Q: The target is a bacterial mannosyl-glycoprotein endo-beta-N-acetylglucosamidase-like domain-containing protein.

Target sequence: MNISQYQWTIKTLRQSYKVKKISNFPASAMTAQAILESSYGQRTPRDIHSNKDSFNLFGIKGMGENGCVECWTREWDAKAKEYVLVKAHFRAYFNYEGSFNDYVKLISSTPRYKEALNYLDSPKQFVYELWKAGWATDWSYLEKVYKLIDQVNRIPAVLVK

Starting minibinder sequence: MDAFDEYFEAIQNGEQGDLSDFLLNPDEGPYKDGSFLKNASPEMREAVKKFREFFFKGDPKDLELAKKYLRRFFKLLMQ

Computed backbone of the complex, before any changes:
Amino acid sequence: MNISQYQWTIKTLRQSYKVKKISNFPASAMTAQAILESSYGQRTPRDIHSNKDSFNLFGIKGMGENGCVECWTREWDAKAKEYVLVKAHFRAYFNYEGSFNDYVKLISSTPRYKEALNYLDSPKQFVYELWKAGWATDWSYLEKVYKLIDQVNRIPAVLVK
Amino acid sequence: MDAFDEYFEAIQNGEQGDLSDFLLNPDEGPYKDGSFLKNASPEMREAVKKFREFFFKGDPKDLELAKKYLRRFFKLLMQ
């Protein structure tokens, strides 16, 4: 993690604590997933025509509060046994707050994620239950997110209060 | 005691962490190659340099200067 990534992480963790005050969702878990899934905000989906930034930290598809963005994405084609480029629509938000709010709404309202809601005070267990329910299919996802949770938890409280 | 003073006391007492390792042990920890300060501003680099200069002198007057520069560094981090 370099200084720019550390600054982004501090700002994102502060936003996560604001979301936690309302939702009780674990701030370190949300921040760690946002880091991993957006590469510290460097890979949020952008519209291929207008270059509109979605502010979509979690790659959630569909329509958001600010419409959507159309992007090329790689998807596994089981018949061809290869990744292929397809166009997909990702939810657009006005800012990262919108992305976090929609993340909370999606997880809270989707039946397969119900078990994760029993672990809001246990960040690693919360992410485990999301992964188990299909949030991500990458076998290394948990290892990566757990390392990031530990890194986020070592940020001095004075920087994030 | 505020959260900054608690942190400063913690690093004086040798409590470990990623940021404290960077601040106190630039030639030994995971940041010894300077990668953490990549693209850091001159002001940020100067604040860290001055913090280290006064922290390791260790008397009460120098420690107050070390606190001043660490507060400056934290302010720049939170921008």

A: Every structure and binding outcome discussed here is a computed prediction, not a measurement.

Q: What is the expected affinity change for the binder mutations L70A+M78Q?

A: A decrease, so the starting design remains the template, the best design so far. Both positions lie in helix 5, where neither leucine nor alanine at 70 holds a target contact. Q78 keeps methionine's contact with target L159 and adds a hydrogen bond to target R14. Glutamine may suit that leucine less well, or L70A may weaken the binder's own fold.

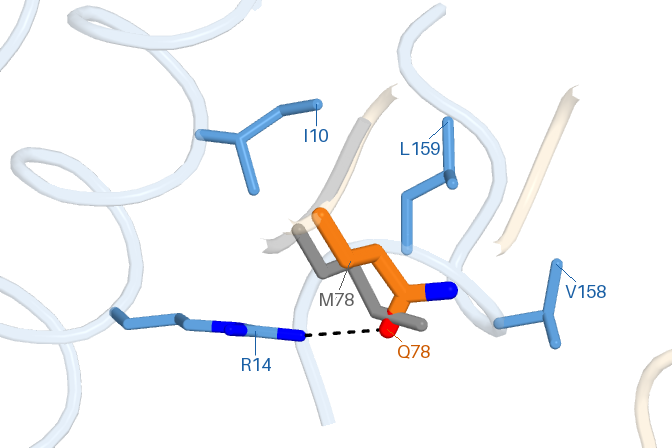
M78Q near target I10, R14, V158 and L159, with the old side chain gray, the new one orange and target residues blue. Throughout, dashed lines are the polar contacts of just the one model drawn; the text goes by what most predictions agree on, which may be fewer bonds.

Q: Does Y7L+K38R leave the predicted affinity intact?

A: No, it drops sharply, and the binder cannot be placed reliably. In the template, Y7 of helix 1 rests against target P156 and V158, while K38 of helix 3 has no lasting contact. The change at 7 is the more direct suspect, but the two are not separated.

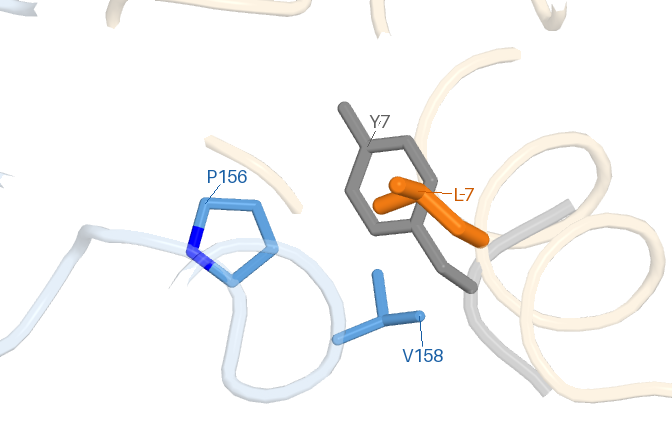
Y7L beside target P156 and V158.

Q: How should L76F+L77E rank against the template in predicted binding?

A: Far below, with no dependable binding pose. In helix 5, L76 forms a backbone hydrogen bond to target Q7, which needs no particular side chain. L77 nestles among target I3, Y6 and L159. Burying a charged glutamate there is probably costly, though the bulkier F76 may contribute.

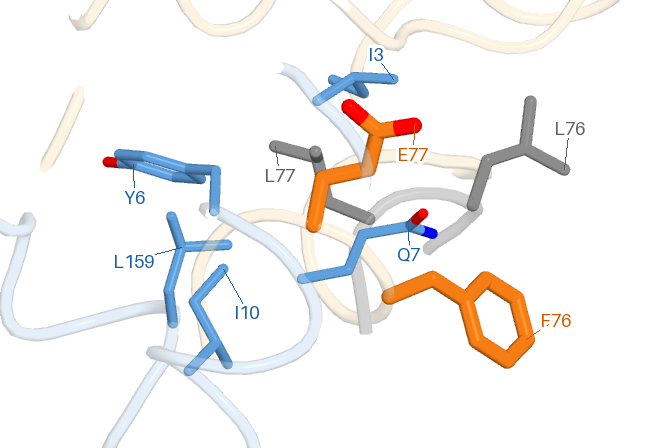
L76F+L77E overlaid on the template's pose, with target I3, Y6, Q7, I10 and L159.

Q: What affinity change is expected from F36A+F73W?

A: A large decrease, and the placement becomes uncertain. F36 in helix 3 covers target N2, I3 and Y6 and shares a backbone hydrogen bond with that isoleucine, which F73 in helix 5 also touches. Alanine may leave a hollow, tryptophan may crowd the site, or both.

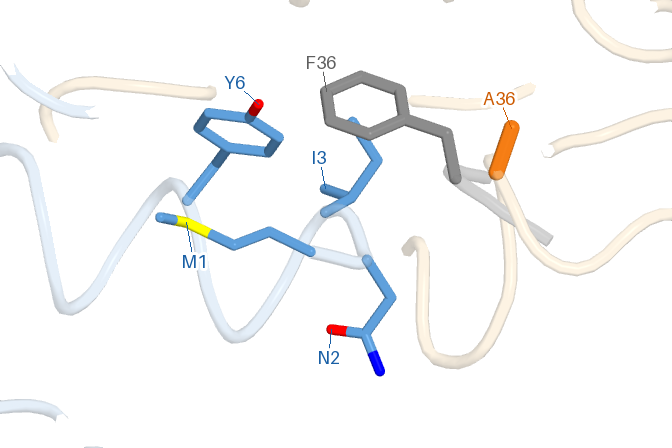
F36A with target M1, N2, I3 and Y6.

Q: Is affinity predicted to survive F36L+L77R?

A: No, it falls steeply, with no trustworthy pose. Both original side chains touch target I3 and Y6. Leucine keeps 36 hydrophobic but shrinks it, while arginine puts a charge at 77. Variants with either charge at 77 now fare badly, suggesting a nonpolar site, although each carries a second mutation.

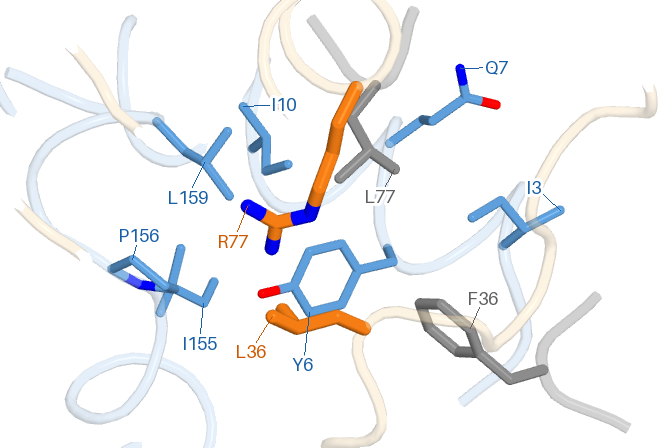
F36L+L77R overlaid on the template's pose, with target I3, Y6, Q7, I10, I155, P156 and L159.

Q: Where does D18L+L37T rank in modelled binding?

A: Below the template. D18 in helix 2 forms a salt bridge with target R154, whereas L18 touches target Y6 instead. Position 37 in helix 3 has no steady contact in either form. Binder Q16 and L77 gain backbone hydrogen bonds to target R154 and Q7, respectively, but these may not make up for the lost charge pair.

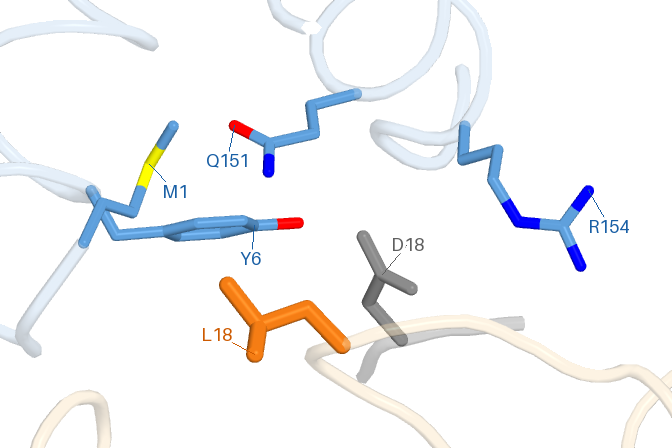
D18L with target M1, Y6, Q151 and R154.

Q: What is the expected change in affinity for Y31F+F36M?

A: A decrease. The loop residue Y31 only grazes target M1, and F31 settles more fully against target M1 and Y6. M36 still touches target I3 and Y6, but loses the contact with target N2 and the backbone hydrogen bond. Those losses may outweigh the added contact at 31.

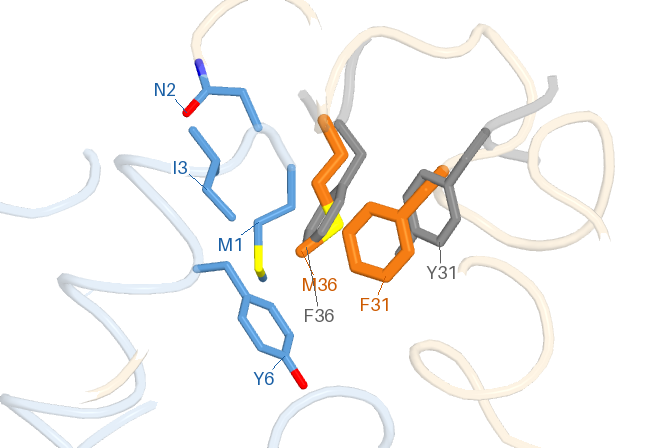
Y31F+F36M with target M1, N2, I3 and Y6.

Q: Does Y7P+F36H preserve the predicted affinity?

A: Yes, it stays about level, and the template is unchanged. P7 keeps target P156 but leaves V158, which binder F4 picks up. H36 merely brushes target N2 and I3, and binder D18 abandons its salt bridge for target M1. The contacts do not explain why this costs so little, but apparently neither F36 nor the salt bridge is indispensable.

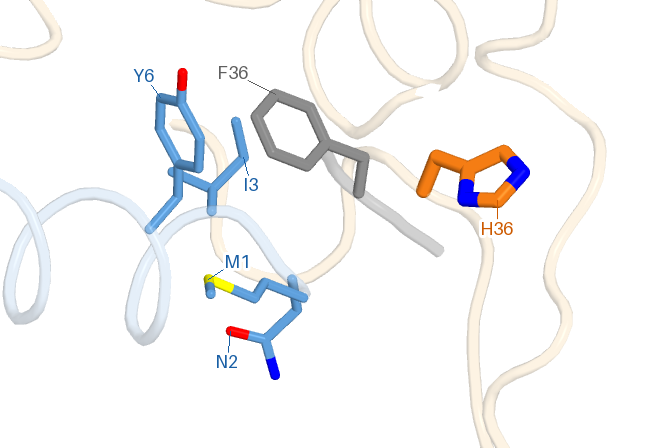
F36H with target M1, N2, I3 and Y6.

Q: How does A3L+Y7F compare with the template in predicted binding?

A: It ranks higher and becomes the template. In helix 1, alanine at 3 touches only target V158, while the longer leucine also reaches A157. F7 retains target P156 and gives up V158, and binder Y31 gains contact with target Y6. More nonpolar coverage of the target's tail is a plausible benefit, though the credit belongs to the pair.

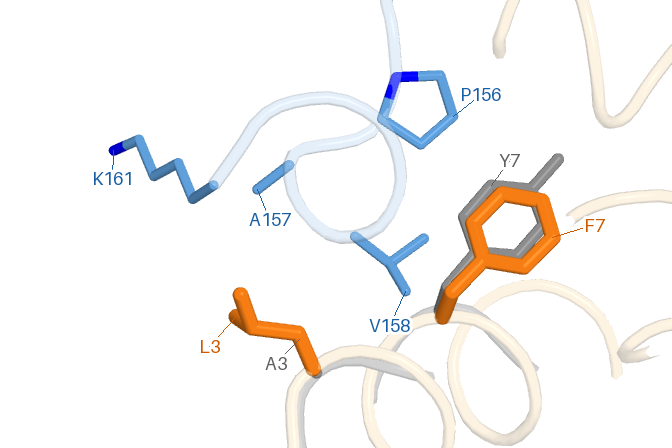
A3L+Y7F with target P156, A157, V158 and K161.

Q: What affinity change is expected for N39D+M78R?

A: An increase, and both mutations are carried forward. The loop residue N39 only skims target N2, I3 and S4. D39 sits against N2 and hydrogen-bonds to the backbone of I3 and S4 and to the S4 side chain. This is the start of a target helix, where exposed amide groups generally welcome a carboxylate.

R78 keeps the contact with target L159 and adds hydrogen bonds to the backbone of target V158 and K161, despite the nearby positive charge of target R14. Binder L37 and A40 also gain contact with target I3 as L77 loses it. Either mutation could be responsible.

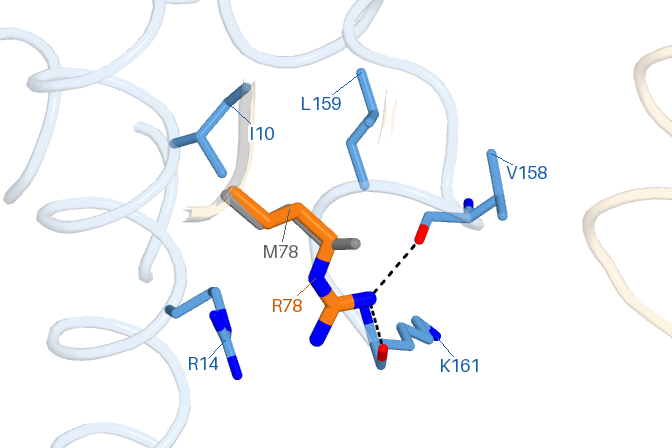
M78R with target I10, R14, V158, L159 and K161.

Q: Does F4T+D18K leave the modelled affinity intact?

A: No, it drops a long way, and no convincing pose emerges. Lysine replaces the acidic partner of target R154 with a like charge, so repulsion is a likely factor. F4 in helix 1 has only a faint contact with target V158, but losing its ring could also disturb the binder's fold.

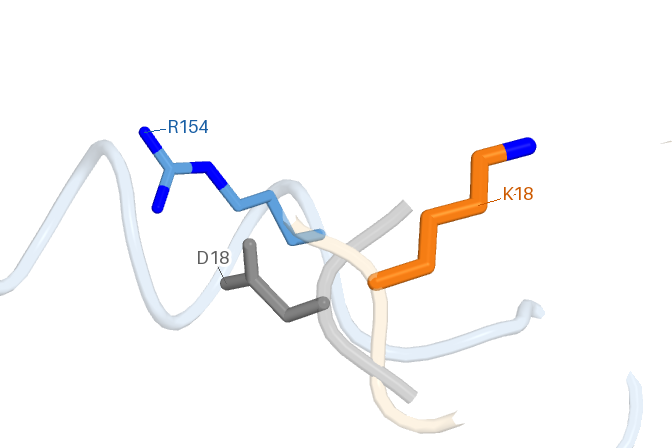
D18K beside target R154.

Q: How should Y31L+E64K rank in predicted binding?

A: Above the template, which it replaces. Y31 lies against target M1 and Y6, while L31 only brushes them. Position 64 in helix 5 has no steady contact before or after. Binder D39 gains contact with target I3, but A40 and F73 lose theirs, and binder M44 leaves target Q7. These shifts do not account for the improvement.

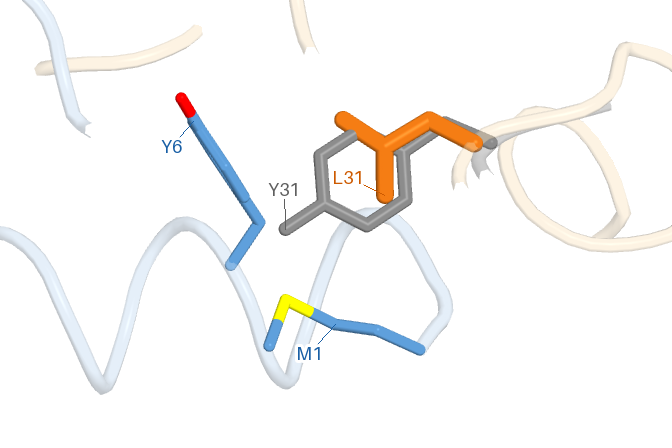
Y31L with target M1 and Y6.

Q: What is the expected affinity change with F55Y+L63K?

A: An increase, making this the new template. Neither position 55 in helix 4 nor 63 in helix 5 holds a target contact in either form, so the interface offers no explanation. Both mutations add polarity, which might suit the binder's surface.

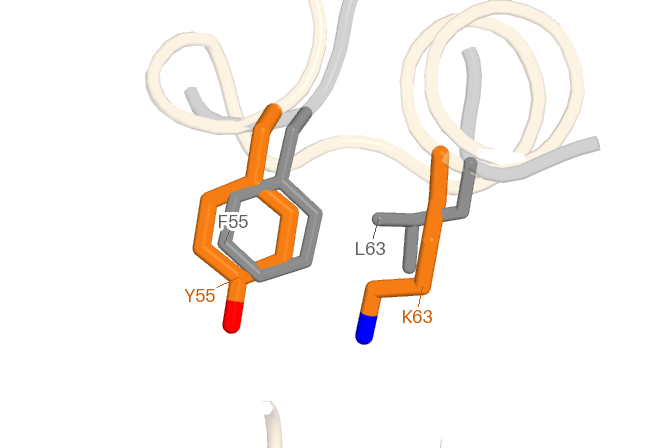
F55Y+L63K, with no target residue close enough to be drawn.

Q: Is affinity predicted to hold with D18E+R78Q?

A: No, it drops. E18 preserves the salt bridge to target R154. Q78 still touches target L159 and hydrogen-bonds to the backbone of target V158, but loses the backbone bond that arginine makes to L159 in this template. Removing the like charge near target R14 brings no net gain. Both variants with Q78 rank lower, which points toward that position, though the longer E18 may also matter.

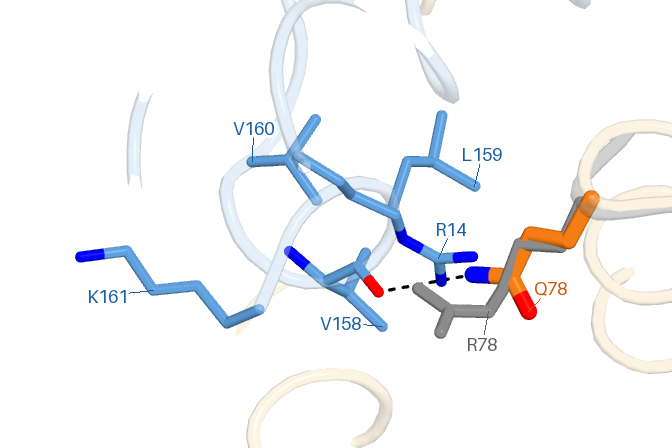
R78Q with target R14, V158, L159, V160 and K161.

Q: Where does A40D+F74W stand in predicted binding?

A: Far below the template, without a reliable placement. The loop residue A40 lies at the edge of target I3, and F74 in helix 5 fits against target V158 and L159. Aspartate brings a charge near that isoleucine and next to binder D39, while tryptophan may be too large for the space at 74. Either could be the cause.

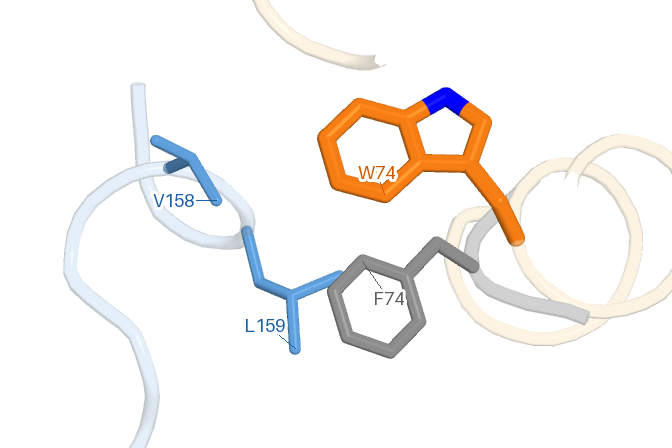
F74W beside target V158 and L159.

Q: What affinity change is expected from L3E+S35I?

A: A large decrease, so neither mutation is kept. In the template, L3 spans target A157, V158 and K161, whereas E3 retains only V158 and forms no salt bridge with the lysine. Position 35 in helix 3 just grazes target M1 and N2 as either serine or isoleucine. Lost nonpolar coverage at 3 is the likelier cause.

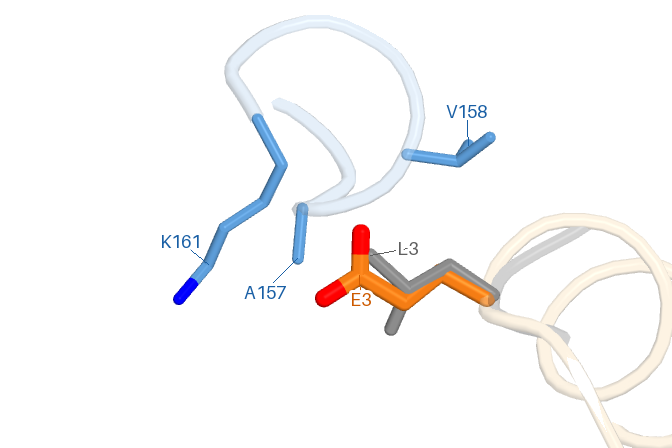
L3E with target A157, V158 and K161.

Q: Which design is best overall?

A: The last template, carrying A3L+Y7F+Y31L+N39D+F55Y+L63K+E64K+M78R. It is predicted to bind far better than the starting design, and its interface is modelled with confidence.

Final sequence: MDLFDEFFEAIQNGEQGDLSDFLLNPDEGPLKDGSFLKDASPEMREAVKKFREFYFKGDPKDKKLAKKYLRRFFKLLRQ

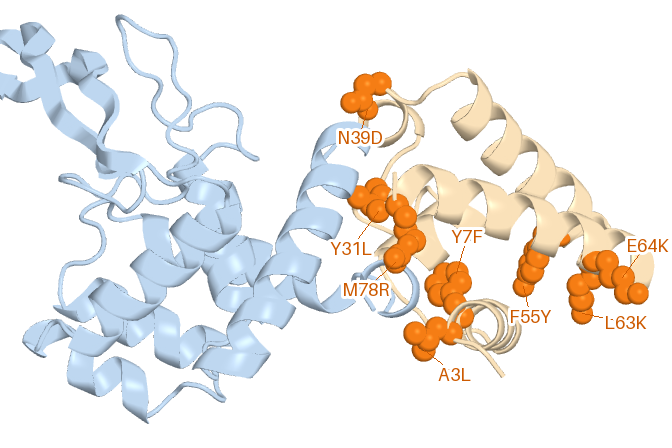
The final complex, with the target pale blue, the binder pale orange and side chains that differ from the start as orange spheres.

Q: What does this target want from a binder?

A: The predictions favor hydrophobic coverage of both ends of the target chain. Binder F36, L37 and M44 gather around target I3, and binder L77 bridges target Y6 and L159. Along the target's tail, from P156 to K161, the binder offers L3, F7, L19 and F74. Positions 7 and 36 have some latitude, since proline and histidine together are tolerated there.

Around these patches, the favored polar groups are binder D18 facing target R154, D39 capping the helix at target I3 and S4, and R78 bonding to the tail's backbone. The backbones of binder L76 and Q79 add hydrogen bonds to target Q7 and K11. Away from the interface, the binder does well with Y55, K63 and K64, for reasons the contacts leave open.

The predictions argue against charge at binder position 77, acidic residues at 3 or 40, lysine or leucine at 18, leucine at 7, alanine, leucine or methionine at 36, tryptophan at 73 or 74, and glutamine at 78. Every trial pairs two mutations, so each of these preferences is an inference.